# Nanobody substitutions against phenol hydroxylase P2 protein

The site on the bacterial phenol hydroxylase P2 protein poses a mixed chemical problem: aspartates and glutamates lie close to nonpolar side chains, across a short helix and neighbouring strands. A binder has to cover the nonpolar groups without stranding charges away from water. All structures and binding effects described here were computed, and none was measured in a laboratory.

Target sequence: MADVSKVFLALQAVEESKAVVAAIEKDNPATVIEYDAAMVKITTPGRLTIHAQTVSDLIGREWDTQELQIILITLSGNVDEDYDHFTLFWD

Starting nanobody (VHH): DVQLVESGGGLVNPGGSLRLSCAASGRTFSSHAMGWFRQAPGKEREFVVAISSRGRTNDAVSLEGRFTISRDNAKNTVYLQINSLRPEDTAVYYCASDKVNFVPLFRRIDSVDYWGQGTLVTVSS

Co-folded model of the target and the binder:
């Protein structure tokens, strides 16, 4: 049986990342989120999408997907990014 | 294997403009972030500008928008338009490619997967 490859996203465990984490949970129901003292570890089978509109609604201003760099520690997966989304995927 | 070949460098007058080209070989060009770095004599190689596979761009704030990147995926070519040239823009300009297609991460020299050989731009005084 072939394993479904998981995408991985690690964000700093800081105030600025809370809205992004909330947006991920809202829009990606298969996501597993694990916290430790320094980081938020986010693992999703196959594909994870952060919708800019969901983050923008949560923070009350327009969020640019490139702002992710401010809180990003590391990622694993191919990146497809535009003004309205940031997607990690395998195939 | 990706090979990057820059062209278009040369001697220009202050206030002039120059367009550099970078021809890429390989099927992965259309899925890579592409960018330009430069290295002036006696200085470290520094980030200039990058463009994602979908055309999202990110440039160094200190360059005041004088450097514009574009790409033509059909021709496997990326371009750098340099306007309002100044003597401090004299440098070897390097085309670069990064498998991670997220341009804000492209800023670091150690994140680059492939480098071109460089093309010299000299701005006369």

Numbering is sequential along each chain. A script chose the substitutions, all in the binder, and each design was compared with its parent, the best design up to that point.

## 1. Thr57 to Asp and Asn101 to Leu

Thr57 in CDR2 grazed the target's Gln66, and Asn101 in CDR3 grazed its Val79. Replacing both was predicted to be very harmful, and the starting design remained the parent. No reliable binding pose emerged. Adding a carboxylate near an acidic surface may have been costly, as may losing the asparagine's amide.

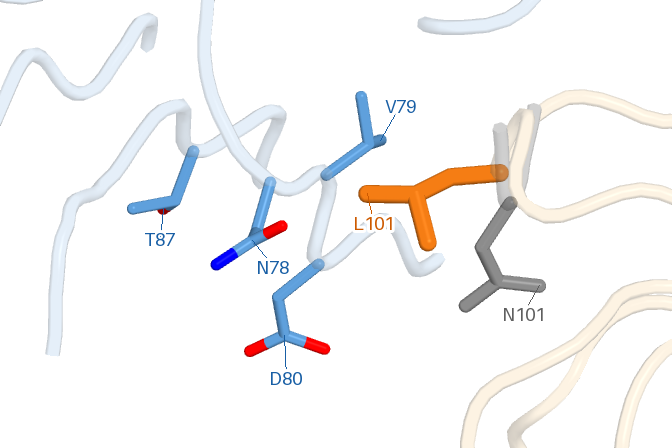
Asn101 to Leu, overlaid on the parent's pose near target Asn78, Val79 and Asp80, with the old side chain gray, the new one orange and target residues blue. The close-ups each come from a single predicted structure, whose polar contacts are dashed; the discussion ignores those that don't recur across predictions.

## 2. Arg56 to Ile and Phe102 to Tyr

Arg56 in CDR2 formed salt bridges with the target's Asp64 and Glu81, hydrogen-bonded to Thr65 and the Asp82 backbone, and lay against Tyr83. Phe102 in CDR3 packed against the target's Gln66, Gln69, Leu72, Glu81 and Phe86. The prediction was of severe harm, and the pair was dropped. The complex could not be modelled with confidence. Isoleucine cannot form salt bridges, and tyrosine's hydroxyl may have suited the partly nonpolar pocket poorly.

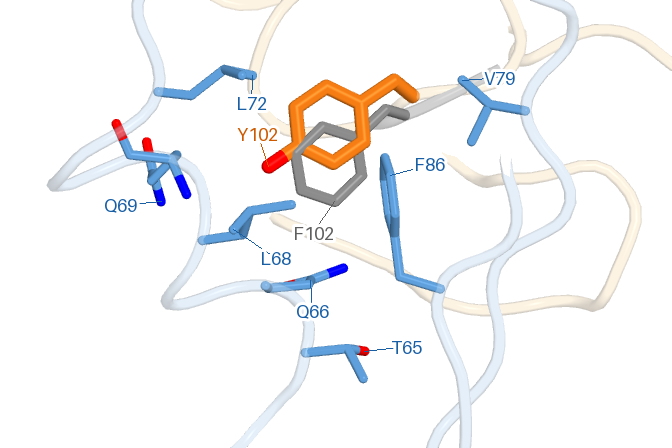
Phe102 to Tyr, overlaid on the parent's pose among target Gln66, Leu68, Gln69, Leu72 and Phe86.

## 3. Asp98 to Asn and Val100 to Ile

In CDR3, Asp98 had no stable target contact and Val100 only brushed the target's Val79. These substitutions were predicted to be helpful, and the design became the parent. Asn98 and Ile100 behaved like the residues they replaced, so contacts did not explain the gain. Removing a negative charge may have suited the acidic target.

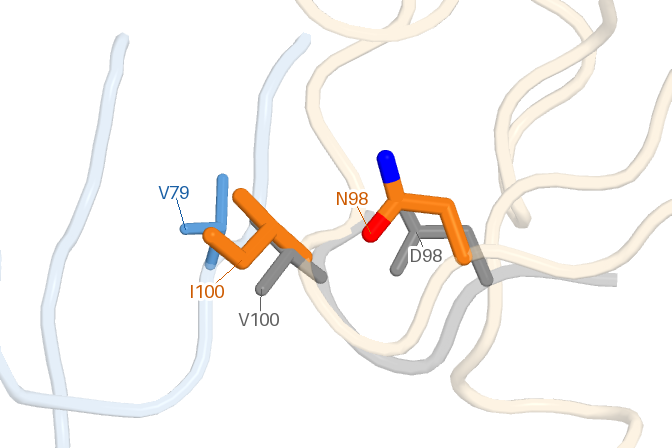
Val100 to Ile and Asp98 to Asn, with target Val79.

## 4. Asn101 to Trp and Val103 to Thr

Asn101 now hydrogen-bonded to the backbone of the target's Val79, while Val103 lightly touched its Gln66. The changes were predicted to do great harm and were discarded. With no dependable pose, the cause was uncertain, but a bulky indole probably could not reproduce the small amide's bond to the strand.

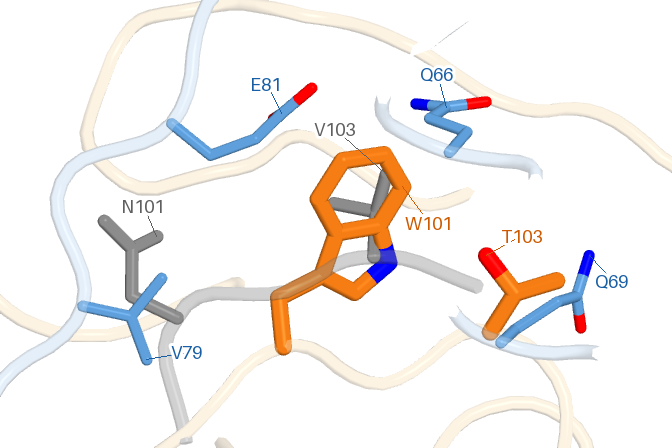
Asn101 to Trp and Val103 to Thr, overlaid on the parent's pose near target Gln66, Gln69, Val79 and Glu81.

## 5. Arg54 to Ile and Pro104 to Leu

Arg54 in CDR2 formed a salt bridge with the target's Asp80 and rested against Asp82. Pro104 in CDR3 sat against the target's helical Gln66 and Gln69. This pair, predicted to be strongly harmful, was not kept. The binder's placement became uncertain, plausibly because it lost both a charge pair and a ring that restrained the loop.

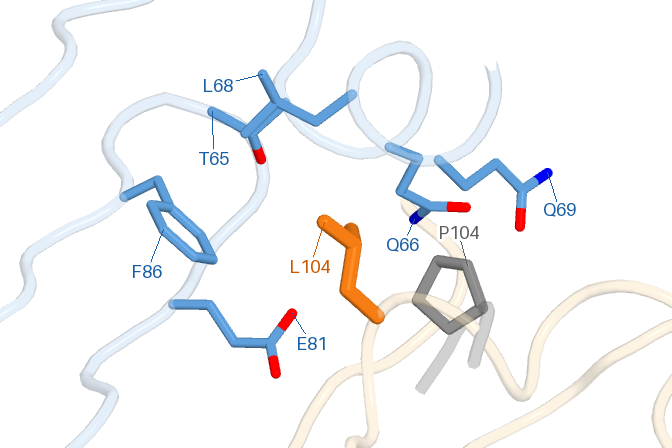
Pro104 to Leu, with target Thr65, Gln66, Leu68 and Gln69.

## 6. Pro104 to Met and Leu105 to Phe

Beside Pro104 and its glutamine contacts, Leu105 packed against the target's Leu72. Enlarging both was predicted to be highly harmful, so the parent stood. No convincing pose was found, suggesting that nonpolar bulk could not stand in for the original shapes.

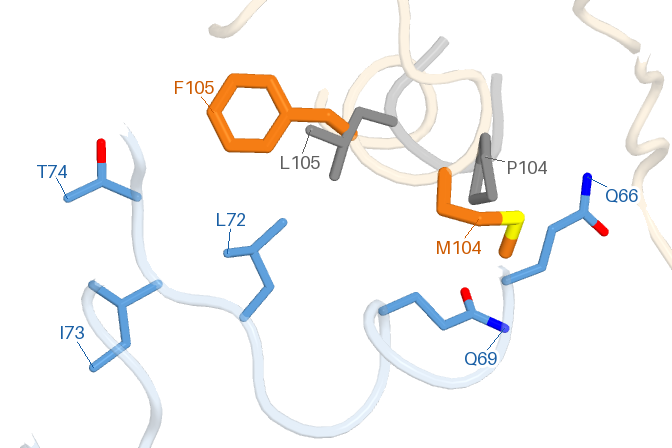
Pro104 to Met and Leu105 to Phe, with target Gln66, Gln69, Leu72 and Ile73.

## 7. Ser31 to Arg and Asn58 to Tyr

Ser31 in CDR1 had no lasting target contact, and Asn58 in CDR2 hydrogen-bonded to the target's Gln66. The prediction found the pair helpful, making this the new parent.

Arg31 formed a salt bridge with the target's Asp91, whereas Tyr58 only skimmed Gln66 and Gln69. Elsewhere, binder Ile100 packed against target Leu75 and binder Arg108 hydrogen-bonded to the target's Leu72 backbone, although binder Arg56 lost its bond to the target's Asp82 backbone. The added charge pair was a plausible source of the gain, but neither substitution was tested alone.

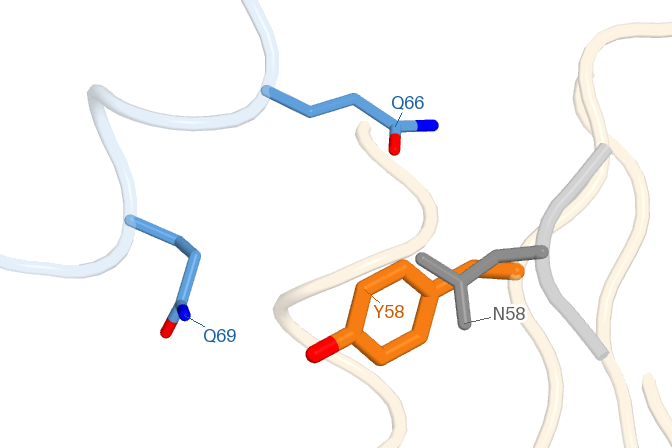
Asn58 to Tyr, with target Gln66 and Gln69.

## 8. Arg31 to Gln and Ile100 to Leu

Arg31 paired with the target's Asp91, and Ile100 lay against its Leu75. Substituting them was predicted to be very harmful, and the design was set aside. Leu100 reached both Leu75 and Val79 on the target, but Gln31 made no stable contact and binder Arg108 lost its backbone bond. The extra packing apparently did not make up for these polar losses.

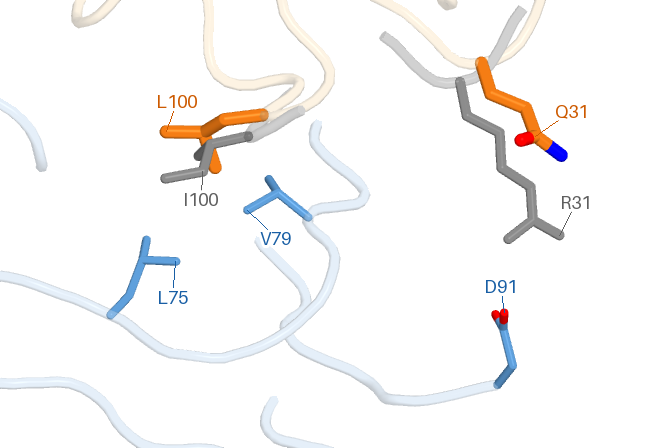
Ile100 to Leu and Arg31 to Gln, with target Leu75, Val79 and Asp91.

## 9. Asn101 to Asp and Pro104 to Asn

In this parent, Asn101 grazed the target's Val79 and Glu81, and Pro104 still met Gln66 and Gln69. A large harmful effect was predicted, and neither change was retained. The pose was unreliable. Asp101 may have been repelled by the target's Glu81, while Asn104 lacked proline's rigidity.

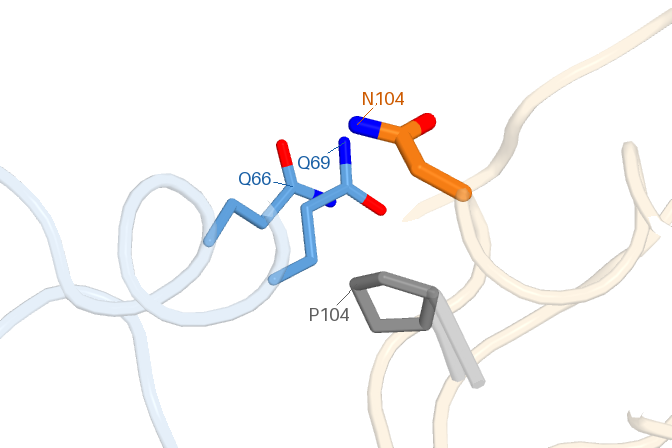
Pro104 to Asn, with target Gln66 and Gln69.

## 10. Ile100 to Asn and Pro104 to Gly

Ile100 covered the target's Leu75, and Pro104 rested on its helix. The pair was rejected after being predicted to be severely harmful.

Asn100 kept the Leu75 contact and added hydrogen bonds to the target's backbone at Gly77 and Val79, but Gly104 only brushed Gln69. Binder Phe102 traded target Gln66 and Glu81 for Val79, and the salt bridge from binder Arg31 disappeared. A more flexible CDR3 may have shifted the interface at a cost that the new bonds could not repay.

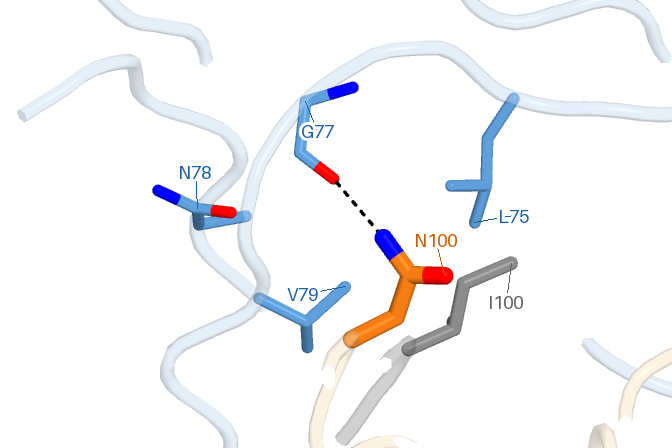
Ile100 to Asn, with target Leu75, Gly77, Asn78 and Val79.

## 11. Thr57 to Ser and Phe102 to Leu

Thr57 made a backbone hydrogen bond to the target's Gln66, and Phe102 filled a pocket lined by target residues including Leu68, Leu72 and Phe86. Trimming both was predicted to be very harmful, leaving the parent in place. No trustworthy pose resulted. Serine retains the backbone groups, so an underfilled pocket seemed the likelier cause.

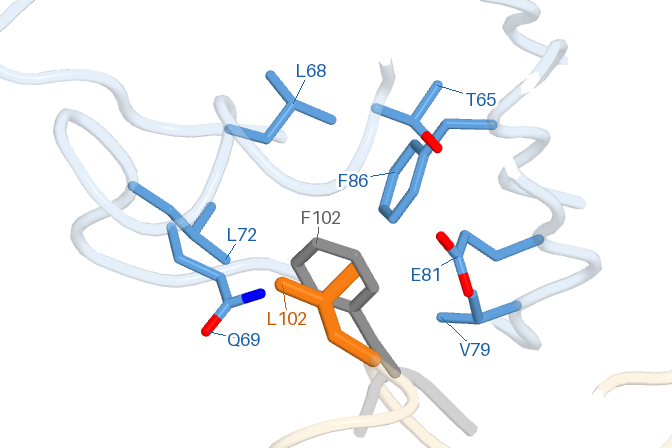
Phe102 to Leu, with target Leu68, Gln69, Leu72 and Phe86.

## 12. Phe102 to Trp and Pro104 to Ala

Phe102 occupied that pocket, with Pro104 alongside on the target's Gln66 and Gln69. The predicted effect was strongly harmful, and the design went no further.

Trp102 extended to the target's Leu75 and Val79 and hydrogen-bonded to Gln66. Ala104 kept the glutamine contacts and added a backbone bond to Gln66, but binder Arg31 lost target Asp91. The richer local contacts did not explain the result; the larger ring or looser loop may have displaced the binder.

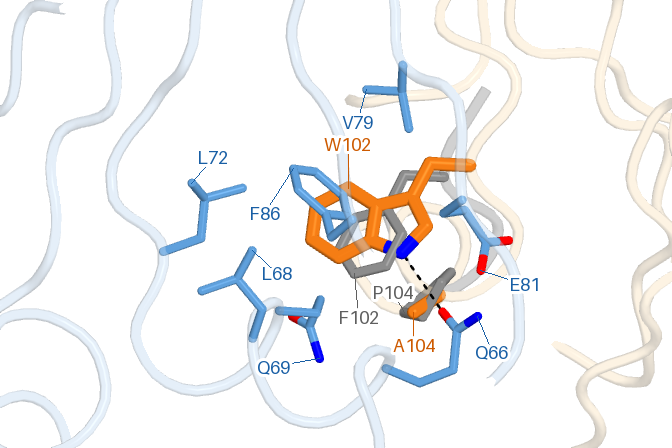
Phe102 to Trp and Pro104 to Ala, with target Gln66, Gln69, Leu72, Val79 and Phe86.

## 13. Arg56 to His and Ile100 to Phe

Arg56 bridged the target's Asp64 and Glu81, and Ile100 touched its Leu75. Introducing the rings was predicted to be highly harmful, and they were not adopted. The binder could not be placed reliably. Histidine, shorter and mostly neutral, probably could not span both carboxylates.

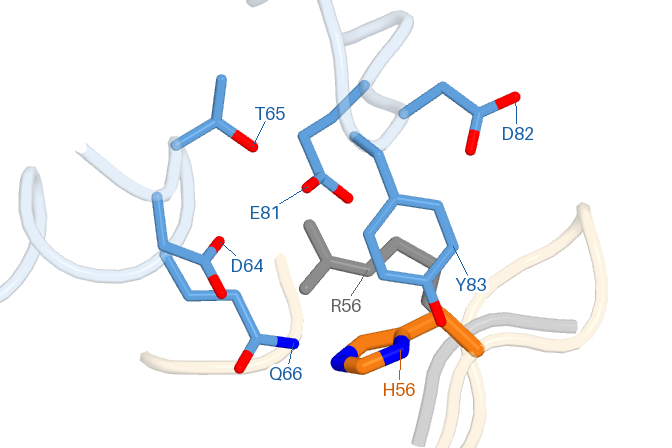
Arg56 to His, overlaid on the parent's pose near target Asp64, Thr65, Glu81 and Tyr83.

## 14. Pro104 to Asp and Leu105 to Glu

Pro104 and Leu105 covered the target's Gln66, Gln69 and Leu72. Severe harm was predicted, so the parent was unchanged. No credible pose formed. Besides losing the original shapes, the loop now presented carboxylates to an acidic protein, which was probably unfavorable.

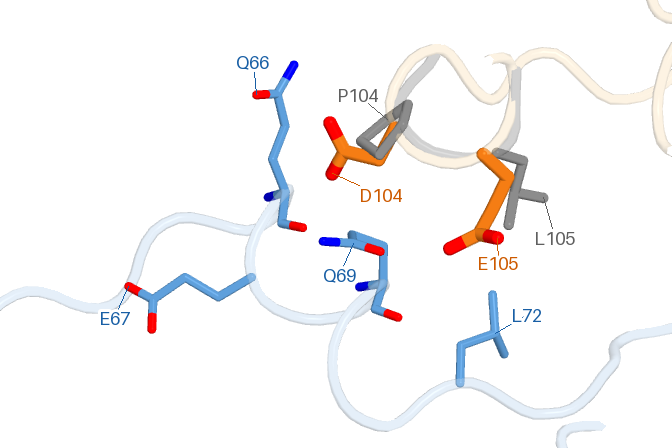
Pro104 to Asp and Leu105 to Glu, overlaid on the parent's pose near target Gln66, Glu67, Gln69 and Leu72.

## 15. Arg54 to Trp and Leu105 to Ile

Arg54 by now paired with both Asp80 and Asp82 of the target, and Leu105 met its Leu72. This design was predicted to be very harmful and was abandoned. Its pose was uncertain. Tryptophan offered the aspartates no countercharge, probably a greater disturbance than swapping leucine for its isomer.

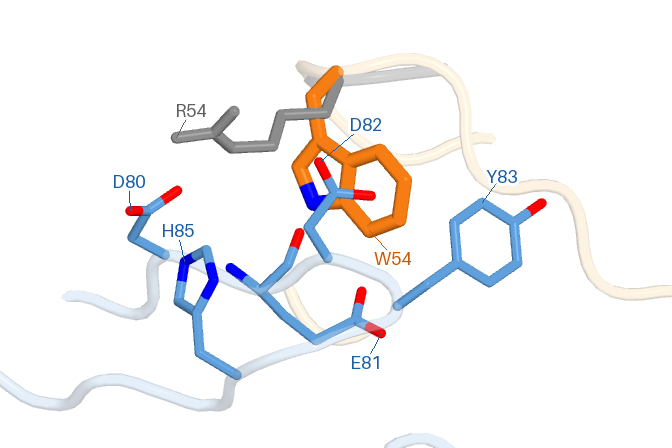
Arg54 to Trp, overlaid on the parent's pose near target Asp80, Asp82 and His85.

## 16. Arg56 to Asn and Pro104 to Leu

Arg56 held the target's Asp64 and Glu81, while Pro104 lay on its helix. The substitutions were predicted to do major harm and were dropped. Again no dependable pose appeared. Asparagine lacks arginine's reach and charge, though losing the proline could also have been responsible.

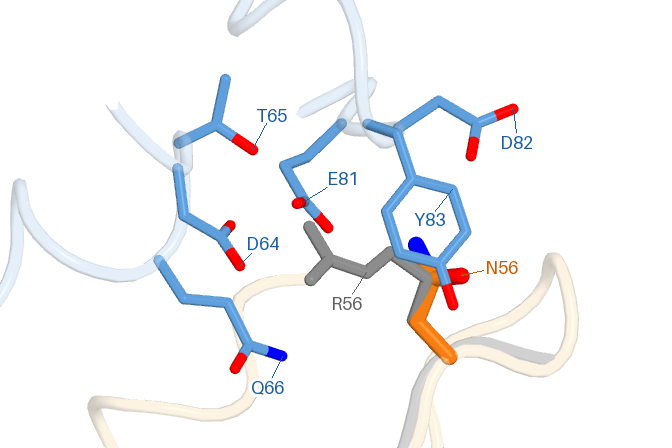
Arg56 to Asn, overlaid on the parent's pose near target Asp64, Thr65, Glu81 and Tyr83.

## 17. His32 to Tyr and Val112 to Ile

Neither His32 in CDR1 nor Val112 in CDR3 had a stable target contact. Changing them was predicted to be helpful, and both substitutions were carried forward. The new residues also made no lasting contact, so any explanation, such as better support for the loops, was speculative.

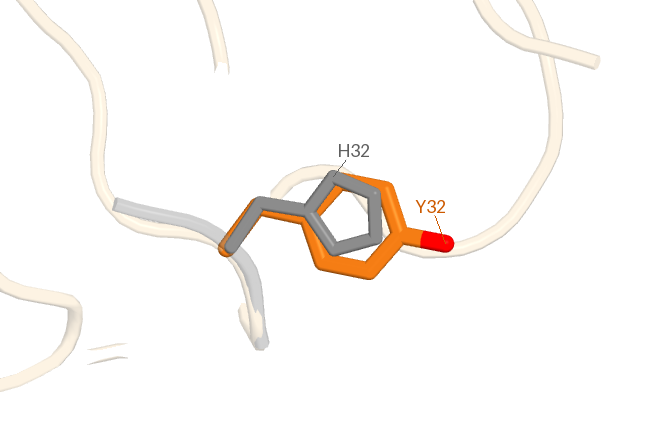
His32 to Tyr, with no target residue near enough to be drawn.

## 18. Arg31 to His and Val103 to Lys

Arg31 formed its salt bridge with the target's Asp91, and Val103 brushed its Gln66. Predicted to be strongly harmful, the pair was not kept. No reliable pose was obtained. Histidine probably could not sustain the salt bridge, and a lysine placed elsewhere apparently did not compensate.

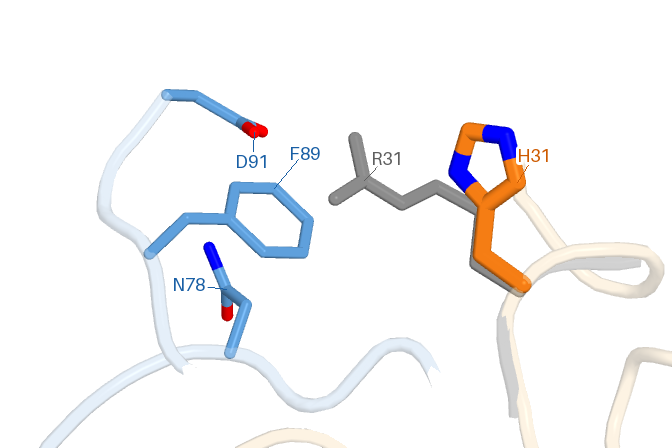
Arg31 to His, overlaid on the parent's pose near target Asn78, Phe89 and Asp91.

## 19. Ile100 to Ala and Val103 to Ile

Ile100 packed against the target's Leu75, and Val103 lightly met its Gln66. The prediction was again of great harm, and the parent was retained.

Ala100 gave up Leu75 and made a backbone hydrogen bond with target Val79, while Ile103 packed against Gln66. Binder Phe102 traded target Glu81 for Val79, and binder Arg54 and Thr57 lost their bonds to target Asp82 and Gln66, respectively. The altered CDR3 may have loosened the hold of CDR2.

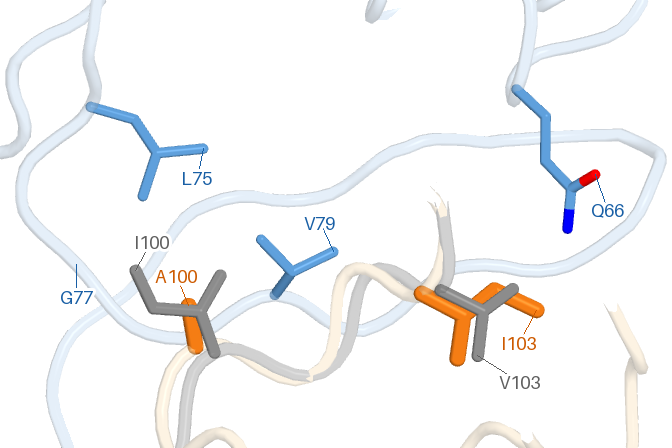
Ile100 to Ala and Val103 to Ile, with target Gln66, Leu75, Gly77 and Val79.

## The resulting nanobody

Design 17 was the best overall, predicted to be far better than the start and modelled with a confident interface. It carried Ser31 to Arg, His32 to Tyr, Asn58 to Tyr, Asp98 to Asn, Val100 to Ile and Val112 to Ile.

Final sequence: DVQLVESGGGLVNPGGSLRLSCAASGRTFSRYAMGWFRQAPGKEREFVVAISSRGRTYDAVSLEGRFTISRDNAKNTVYLQINSLRPEDTAVYYCASNKINFVPLFRRIDSIDYWGQGTLVTVSS

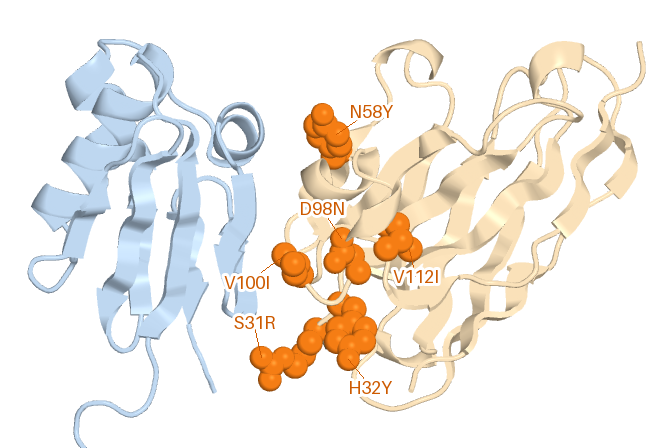
The final complex, with the target pale blue, the binder pale orange and side chains that differ from the start as orange spheres.

## What the target wants from a binder

The predictions favored long, positively charged side chains facing the target's acids: binder Arg56 at Asp64 and Glu81, Arg54 at Asp80 and Asp82, and Arg31 at Asp91. In CDR3, they favored Phe102 in the pocket of target Leu68, Leu72 and Phe86, a rigid Pro104 against target Gln66 and Gln69, and Ile100 against target Leu75. Binder Asn101 and Arg108 supplied hydrogen bonds to the target's backbone, and Thr57 bonded to target Gln66.

They disfavored designs that removed those arginines, added carboxylates near the interface, resized Phe102 or replaced Pro104 or Leu105, even when new contacts appeared. The predicted gains came from positions with little or no target contact, or from the peripheral position 58. Because substitutions always came in pairs, each single-position preference remained an inference.